The binding site on HesB, an Fe-S cluster assembly protein from a Streptosporangiales bacterium, poses a mixed chemical problem. Its strands offer backbone groups that need precisely placed hydrogen-bond partners, alongside leucines and phenylalanines that favor nonpolar company. The neighboring loops carry glutamates and an arginine, which are costly to shield from water without compensation.

Target sequence: MLALTDNAVSVIRQLASTTETPETTGVRIATSDEETLSLALAPEATDGDQVVENQGARVYLAGDAATLLNDRTLDAAVEEDGSVQFFVAPDAPETPQEG

Starting nanobody sequence: QVQLVESGGGLVQPRGSLRLSCAASGFGTILLKRSWYRQAPGKEREMVSTIDLLYGTTNYSDSVKGRFTISRDNAKNTVYLHMNSLKPEDTAVYYCNAGSRRDAPWGQGTQVTVSS

In silico complex, binder last:
């Protein structure tokens, strides 16, 4: 199941609250192609979506996106110009060579 | 509608070093790969390096292996190309690509010139 960082939770809640939309509004993630995920606000899940909910933040995962993001972490960062970007956090900490 | 902005190009002496940056922006897109390509005058655009942002793997063309390093800064949504031991044959416009395919979004390019 996809995890959400505190930053991602905060940003998703903020985005969902800026419209006159249902309480079920969240971010929907779908594959755009094999190298890209699309991300957009959605008022509700589409049939077949996996639903992830954390502290009032909702993420709806379409088919292949749910598979790709299983056991991954969604994060968000604030750009230098104040804009927000979502990204998939790296896997578990890289394993340095043990000598 | 991801936007890519390259920076860091310039004129450098042979055996010199340069760091290119590719900042990505755009709310509605999460990139799973990012790559650097280059195009010398009169030549086809060629892959230089690719980083897989889901699995963490990197790949390099044989012509740059051992001299160039791709890396990323998650907090800045930026990918870097660290270029060392530069040669005149590295002279090209360097492009960031939002994946590894020709139809993926491209940046505007940044010129790297290695003077002889």
């Amino acid at each position: 199941m996809l995890a959400l960082t505190d930053n991602a939770v905060s940003v998703i809640r903020q985005l969902a609250s800026t419209t006159e939309t249902p309480e079920t509004t969240g971010v929907r993630i779908a594959t755009s192609d094999e190298e890209t995920l699309s991300l957009a606000l959605a008022p509700e899940a589409t049939d077949g979506d996996q639903v992830v909910e954390n502290q009032g933040a909702r993420v709806y995962l379409a088919g292949d996106a749910a598979t790709l993001l299983n056991d991954r972490t969604l994060d968000a960062a604030v750009e230098e110009d104040g804009s927000v970007q979502f990204f998939v956090a790296p896997d578990a900490p890289e394993t340095p060579q043990e000598g | 509608q991801v936007q890519l902005v390259e920076s860091g190009g310039g004129l450098v002496q042979p055996r010199g070093s340069l760091r290119l940056s590719c900042a990505a922006s755009g709310f509605g897109t999460i990139l799973l790969k990012r790559s650097w390509y280059r195009q010398a005058p009169g030549k086809e655009r060629e892959m230089v390096s690719t980083i897989d942002l889901l699995y963490g793997t990197t790949n390099y063309s044989d012509s740059v292996k051992g001299r160039f390093t791709i890396s990323r800064d998650n907090a800045k949504n930026t990918v870097y190309l660290h270029m060392n031991s530069l040669k005149p044959e590295d002279t090209a416009v360097y492009y960031c690509n939002a994946g590894s395919r020709r139809d993926a979004p491209w940046g505007q390019g940044t010129q790297v010139t290695v003077s002889s």

Every structure and binding effect described here is a computational prediction, with no measurement behind it. Residues are numbered sequentially along each chain, without an antibody numbering scheme.

At the start, the binder's CDR1 loop runs along the target, with G28, I30 and L32 making backbone hydrogen bonds to target L39, L37 and E35, respectively. CDR2 meets target R72, and CDR3 meets target E35. Each variant is built on and compared with the reference, the best design so far. Mutations always refer to the binder.

## Variant 1: G26L

G26L, in CDR1, is predicted to be tolerated. Leucine keeps glycine's backbone hydrogen bond to target Q85, an interaction that needs no side chain. Elsewhere, small gains, such as binder A75 against target F87, accompany small losses, such as binder R101 against target E35. The starting design remains the reference.

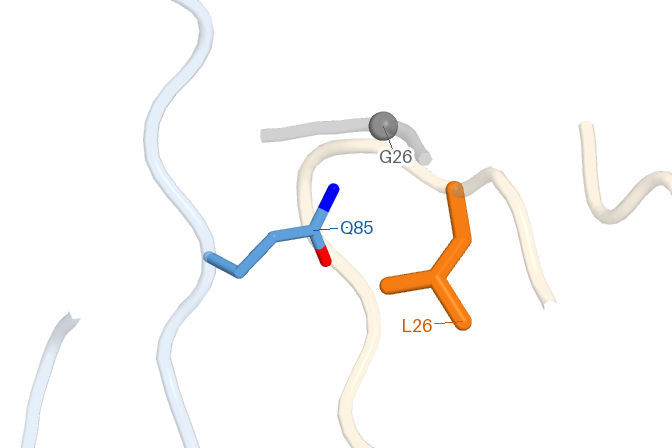
G26L beside target Q85, with the old side chain in gray, the new one in orange and target residues in blue. Here and below, any dashes link polar atoms that lie close in one sampled model; the text goes by what most predictions agree on, which may be fewer bonds.

## Variant 2: L32I

The CDR1 mutation L32I is computed to be unfavorable and is dropped. Isoleucine retains the backbone pairing with target E35 and the packing against E35 and L37, so the contacts do not explain the loss. Branching closer to the backbone may simply fit less comfortably.

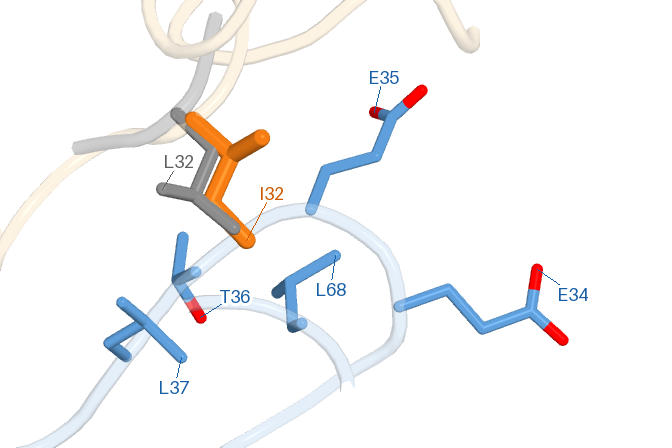
L32I among target E35, T36, L37 and L68.

## Variant 3: L32E+L54G

Together, L32E and the CDR2 mutation L54G are predicted to be severely damaging. No reliable bound arrangement emerges, so there are no new contacts to inspect. Glutamate would bring negative charge near target E35 and nonpolar L37, while glycine removes the side chain that rested on target R72. Either could be responsible, and neither is kept.

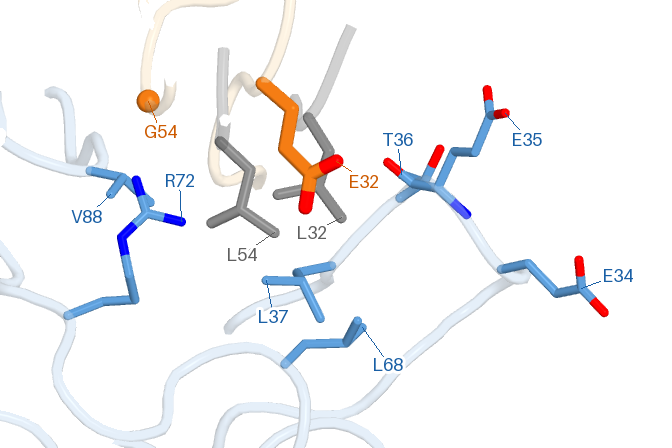
L32E+L54G with target residues including E35, L37, L68 and R72.

## Variant 4: L54S+R101E

L54S+R101E is computed to be strongly unfavorable, again leaving the complex uncertain. Serine gives up most of leucine's nonpolar surface by target R72. In CDR3, R101 lay against target E35, where reversing its charge could cause repulsion. The effects cannot be separated, and the pair is discarded.

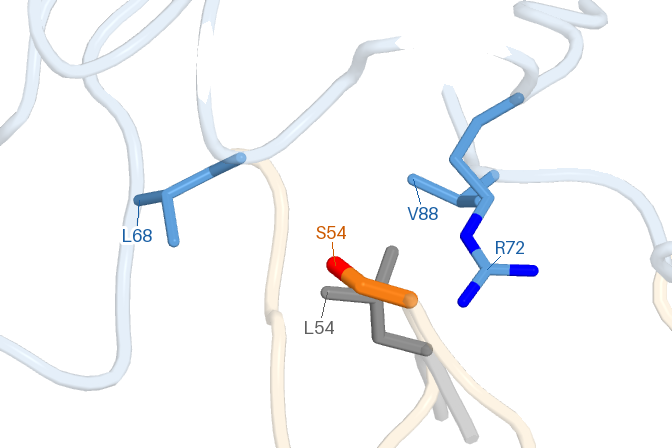
L54S near target L68, R72 and V88.

## Variant 5: L32F+S100V

Combining L32F with S100V in CDR3 is predicted to be highly damaging, and the reference stands. The model cannot place this binder with confidence. Phenylalanine might crowd the space beside target L37, and valine lacks the hydroxyl with which serine bonded to target E35. Both explanations remain conjecture.

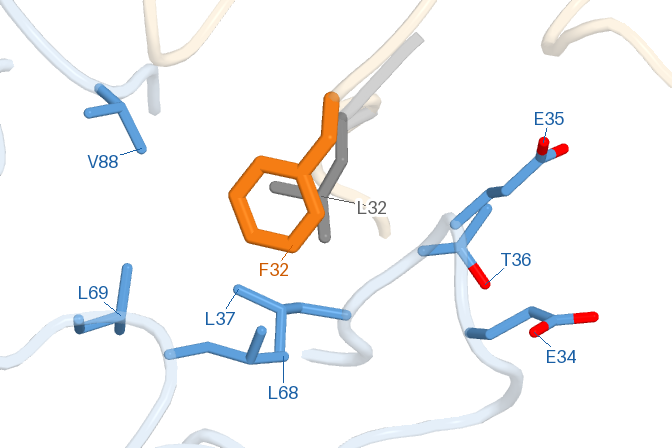
L32F surrounded by target E35, L37, L68, L69 and V88.

## Variant 6: Y55D

Y55D, in CDR2, is predicted to be advantageous and becomes the reference. Tyrosine leaned on target R72, whereas aspartate only grazes R72 and E94, and binder L54 also loses its packing on R72. Negative charge near the arginine may help, but no salt bridge appears, so the contacts leave the gain largely unexplained.

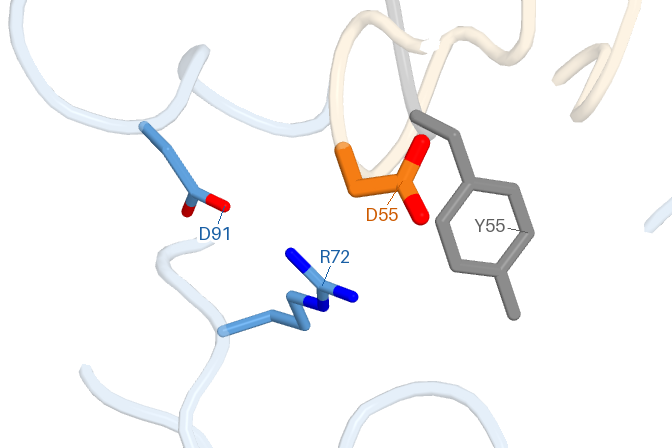
Y55D near target R72 and D91.

## Variant 7: T29S+S100A

T29S+S100A is computed to be unfavorable and is set aside. In CDR1, position 29 has only glancing contact with the target around T36 and L37, before and after. Alanine at 100 keeps the backbone hydrogen bond to target E35 but loses the side-chain one. That missing hydroxyl is a plausible cause, although T29S may contribute.

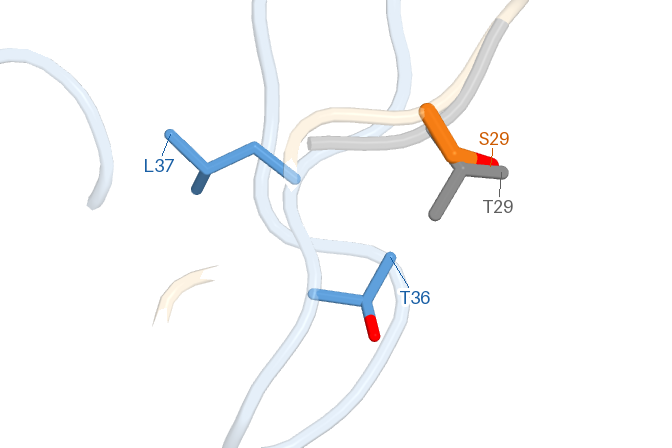
T29S alongside target T36 and L37.

## Variant 8: G26L

On the reference carrying Y55D, G26L is again predicted to be tolerated. Glycine and leucine both just brush target Q85. The neighboring binder residue F27 loses its packing against target L39 and F86, with no evident net cost. The reference is unchanged.

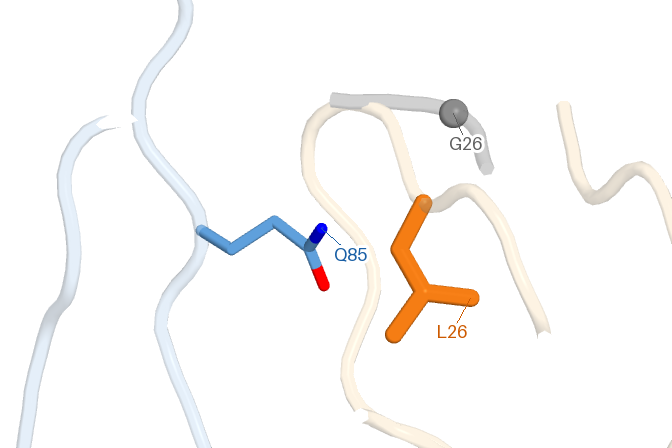
G26L next to target Q85.

## Variant 9: G26L+S100T

G26L+S100T is computed to be favorable, and both mutations enter the reference. L26 lightly contacts target V84, Q85 and F86, while binder F27 again loses its packing. Threonine preserves serine's backbone and side-chain hydrogen bonds to target E35.

Because G26L alone made no clear difference on the same reference, S100T probably supplies the gain, alone or in concert with it. Its added methyl group may help hold the hydroxyl in position.

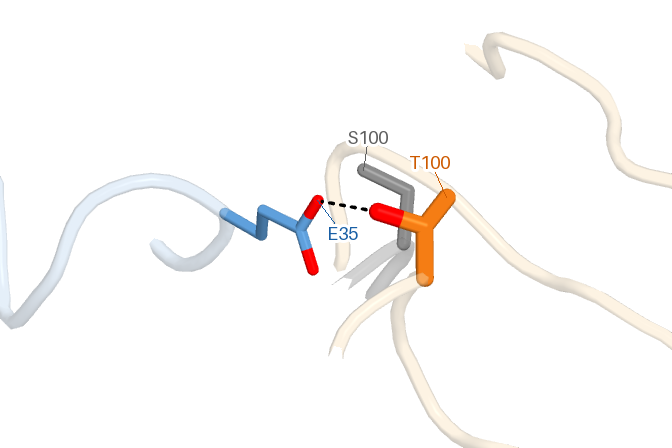
S100T beside target E35.

## Variant 10: R102Y

R102Y is predicted to be tolerated but offers no advantage and is not adopted. Neither side chain at this CDR3 position makes lasting contact with the target, which probably explains why so large a chemical change matters so little.

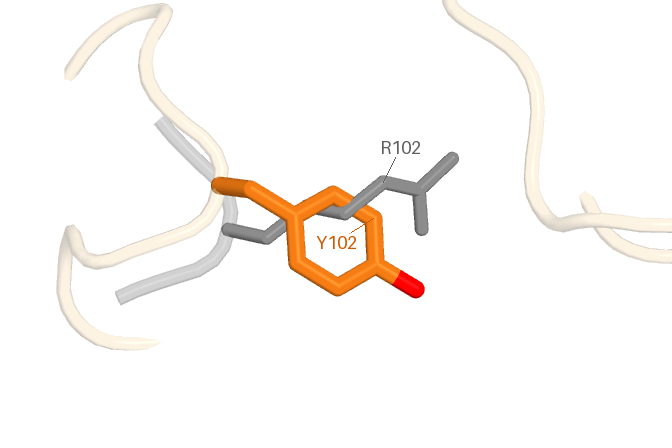
R102Y, with no target residue close enough to be drawn.

## Variant 11: I30V

Shortening a CDR1 side chain with I30V is computed to be unfavorable, so isoleucine stays. Valine keeps the backbone pairing with target L37 and still meets L37, L39 and F86. With one carbon fewer, it probably fills this hydrophobic space less completely. The same partners do not guarantee the same fit.

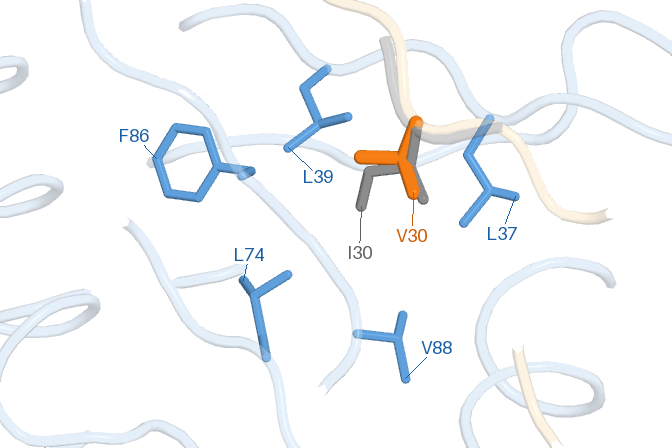
I30V amid target L37, L39, L74, F86 and V88.

## Variant 12: L26F

L26F is predicted to be damaging, and leucine is retained. Both residues only skim target V84, Q85 and F86, so the contacts reveal no cause. The rigid ring may be harder to accommodate while gaining no substantial packing.

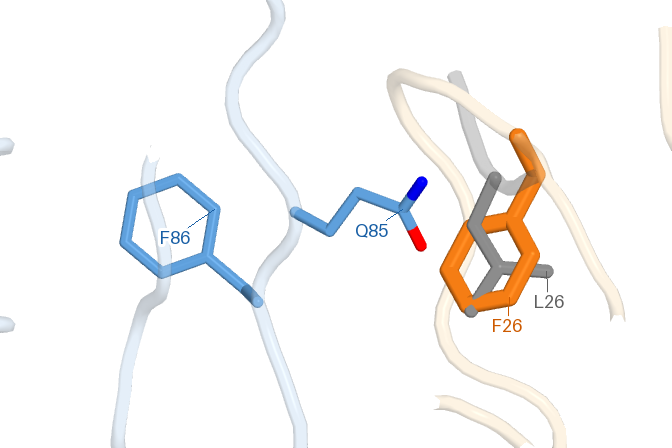
L26F near target Q85 and F86.

## Variant 13: L54Q

L54Q is computed to be unfavorable and is not carried forward. In the reference, leucine rests against target V88 and makes a backbone hydrogen bond to R72. Glutamine loses that bond, but packs against target R72, V88 and D91 and hydrogen-bonds to the backbones of A89 and D91.

Meanwhile, binder L32 loses its packing on target T36, and binder R101 its packing on E35. The new polar contacts may come at the expense of fit elsewhere, and they must also repay the cost of shedding water.

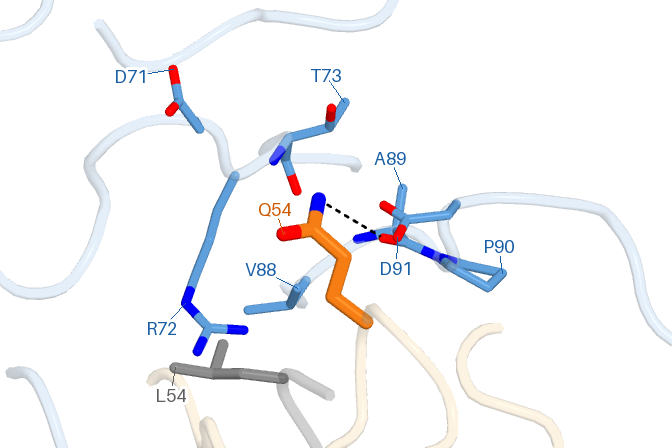
L54Q with target R72, V88, A89 and D91.

## Variant 14: G28E

In CDR1, G28E is predicted to be tolerated, leaving the reference as it is. The backbone pairing with target L39 survives, and the glutamate adds no contact. Evidently this position has room for a side chain, though this one brings no benefit.

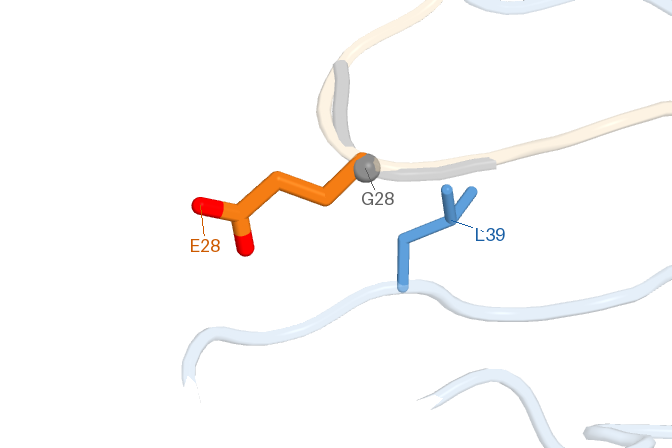
G28E beside target L39.

## Variant 15: I30F

I30F is computed to be strongly unfavorable, and isoleucine stays. Phenylalanine keeps the backbone pairing with target L37 and the packing on L37 and L39, but trades F86 for F87 and V88. The ring seems too large to sit where isoleucine does. Together with I30V, this suggests a space selective for size and shape.

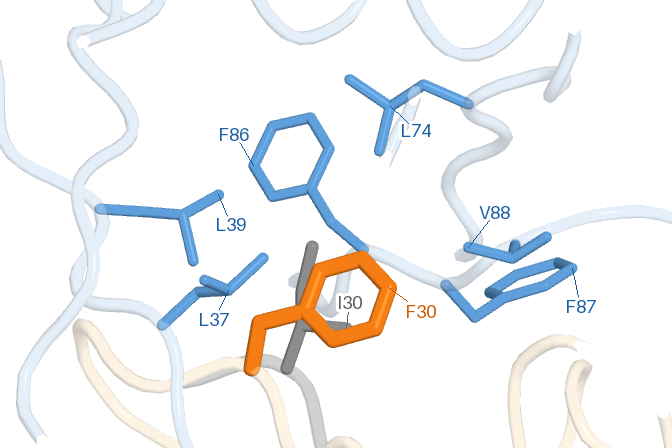
I30F among target L37, L39, F86, F87 and V88.

## Variant 16: G99H

The CDR3 mutation G99H is predicted to be severely damaging and is discarded. Glycine lies in faint contact with target E35, and histidine adds only a light touch on T36. The larger change is next door: binder T100 loses its hydrogen bonds to E35 and packs on T36, while binder R101 loses its packing on E35. Glycine probably permits a loop shape that histidine disrupts.

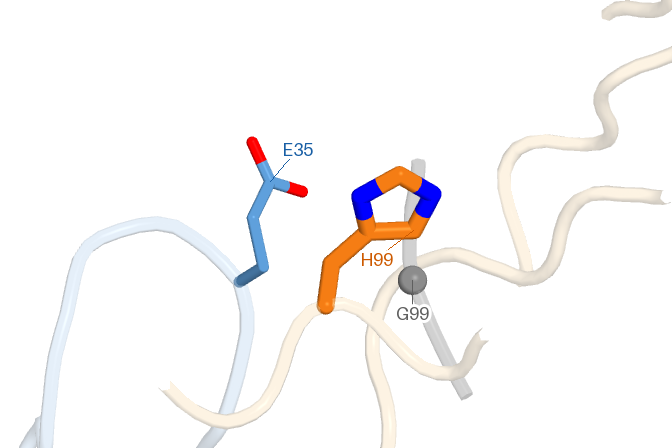
G99H close to target E35.

## Variant 17: G28F

G28F is predicted to be advantageous and joins the reference. The backbone pairing with target L39 remains, and the ring now packs against target L15 and L39. Since glutamate here was neutral, the gain likely comes from covering these leucines with a nonpolar surface.

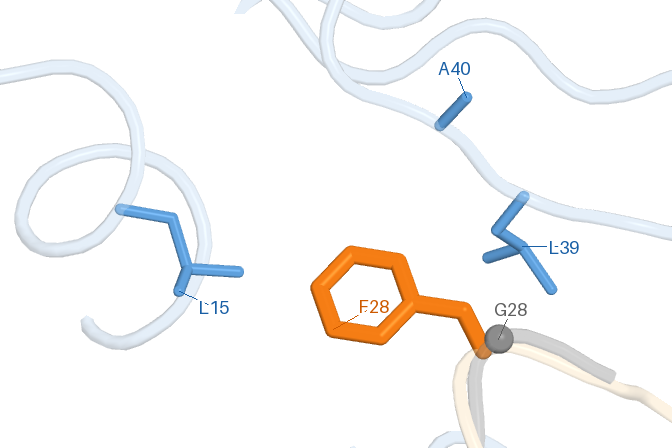
G28F with target L15, L39 and A40.

## The resulting design

The best design overall carries G26L+G28F+Y55D+S100T. It is predicted to bind far better than the starting nanobody, with a confidently modelled interface.

Final sequence: QVQLVESGGGLVQPRGSLRLSCAASLFFTILLKRSWYRQAPGKEREMVSTIDLLDGTTNYSDSVKGRFTISRDNAKNTVYLHMNSLKPEDTAVYYCNAGTRRDAPWGQGTQVTVSS

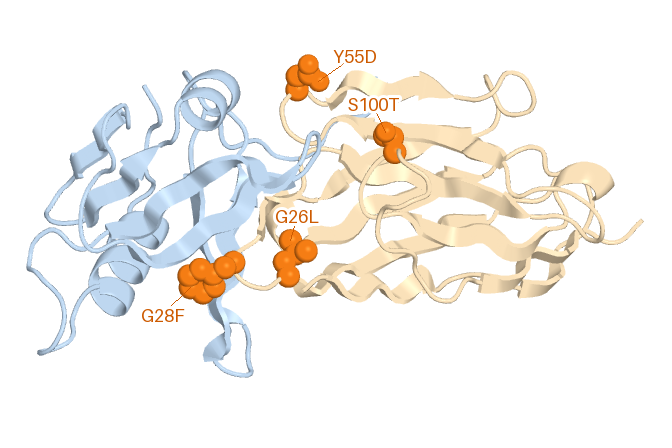
The final complex, with the target in pale blue, the binder in pale orange and side chains that differ from the start as orange spheres.

## What this target wants

The predictions favor a CDR1 whose backbone pairs with target L39, L37 and E35 through binder positions 28, 30 and 32. Each has its own side-chain preference: phenylalanine at 28 to cover target L15 and L39, isoleucine at 30 against L37, L39 and F86, and leucine at 32 against E35, T36 and L37.

At the target's acidic loop, they favor a small hydroxyl-bearing residue at binder position 100, preferably threonine, with glycine before it. Binder R101 forms a salt bridge with target E34 in the final model, although its contribution is never isolated. In CDR2, leucine at 54 suits target V88, and aspartate is preferred to tyrosine at 55. Framework residues N74, A75 and N77 add contacts with target F87, V88 and Q85, but remain untested.

The changes to avoid are aromatic bulk at binder positions 26, 30 and 99, shrinking 30, isoleucine at 32 and glutamine at 54. Removing the hydroxyl at 100 or reversing the charge at 101 also looks risky, though that evidence comes only from paired mutations.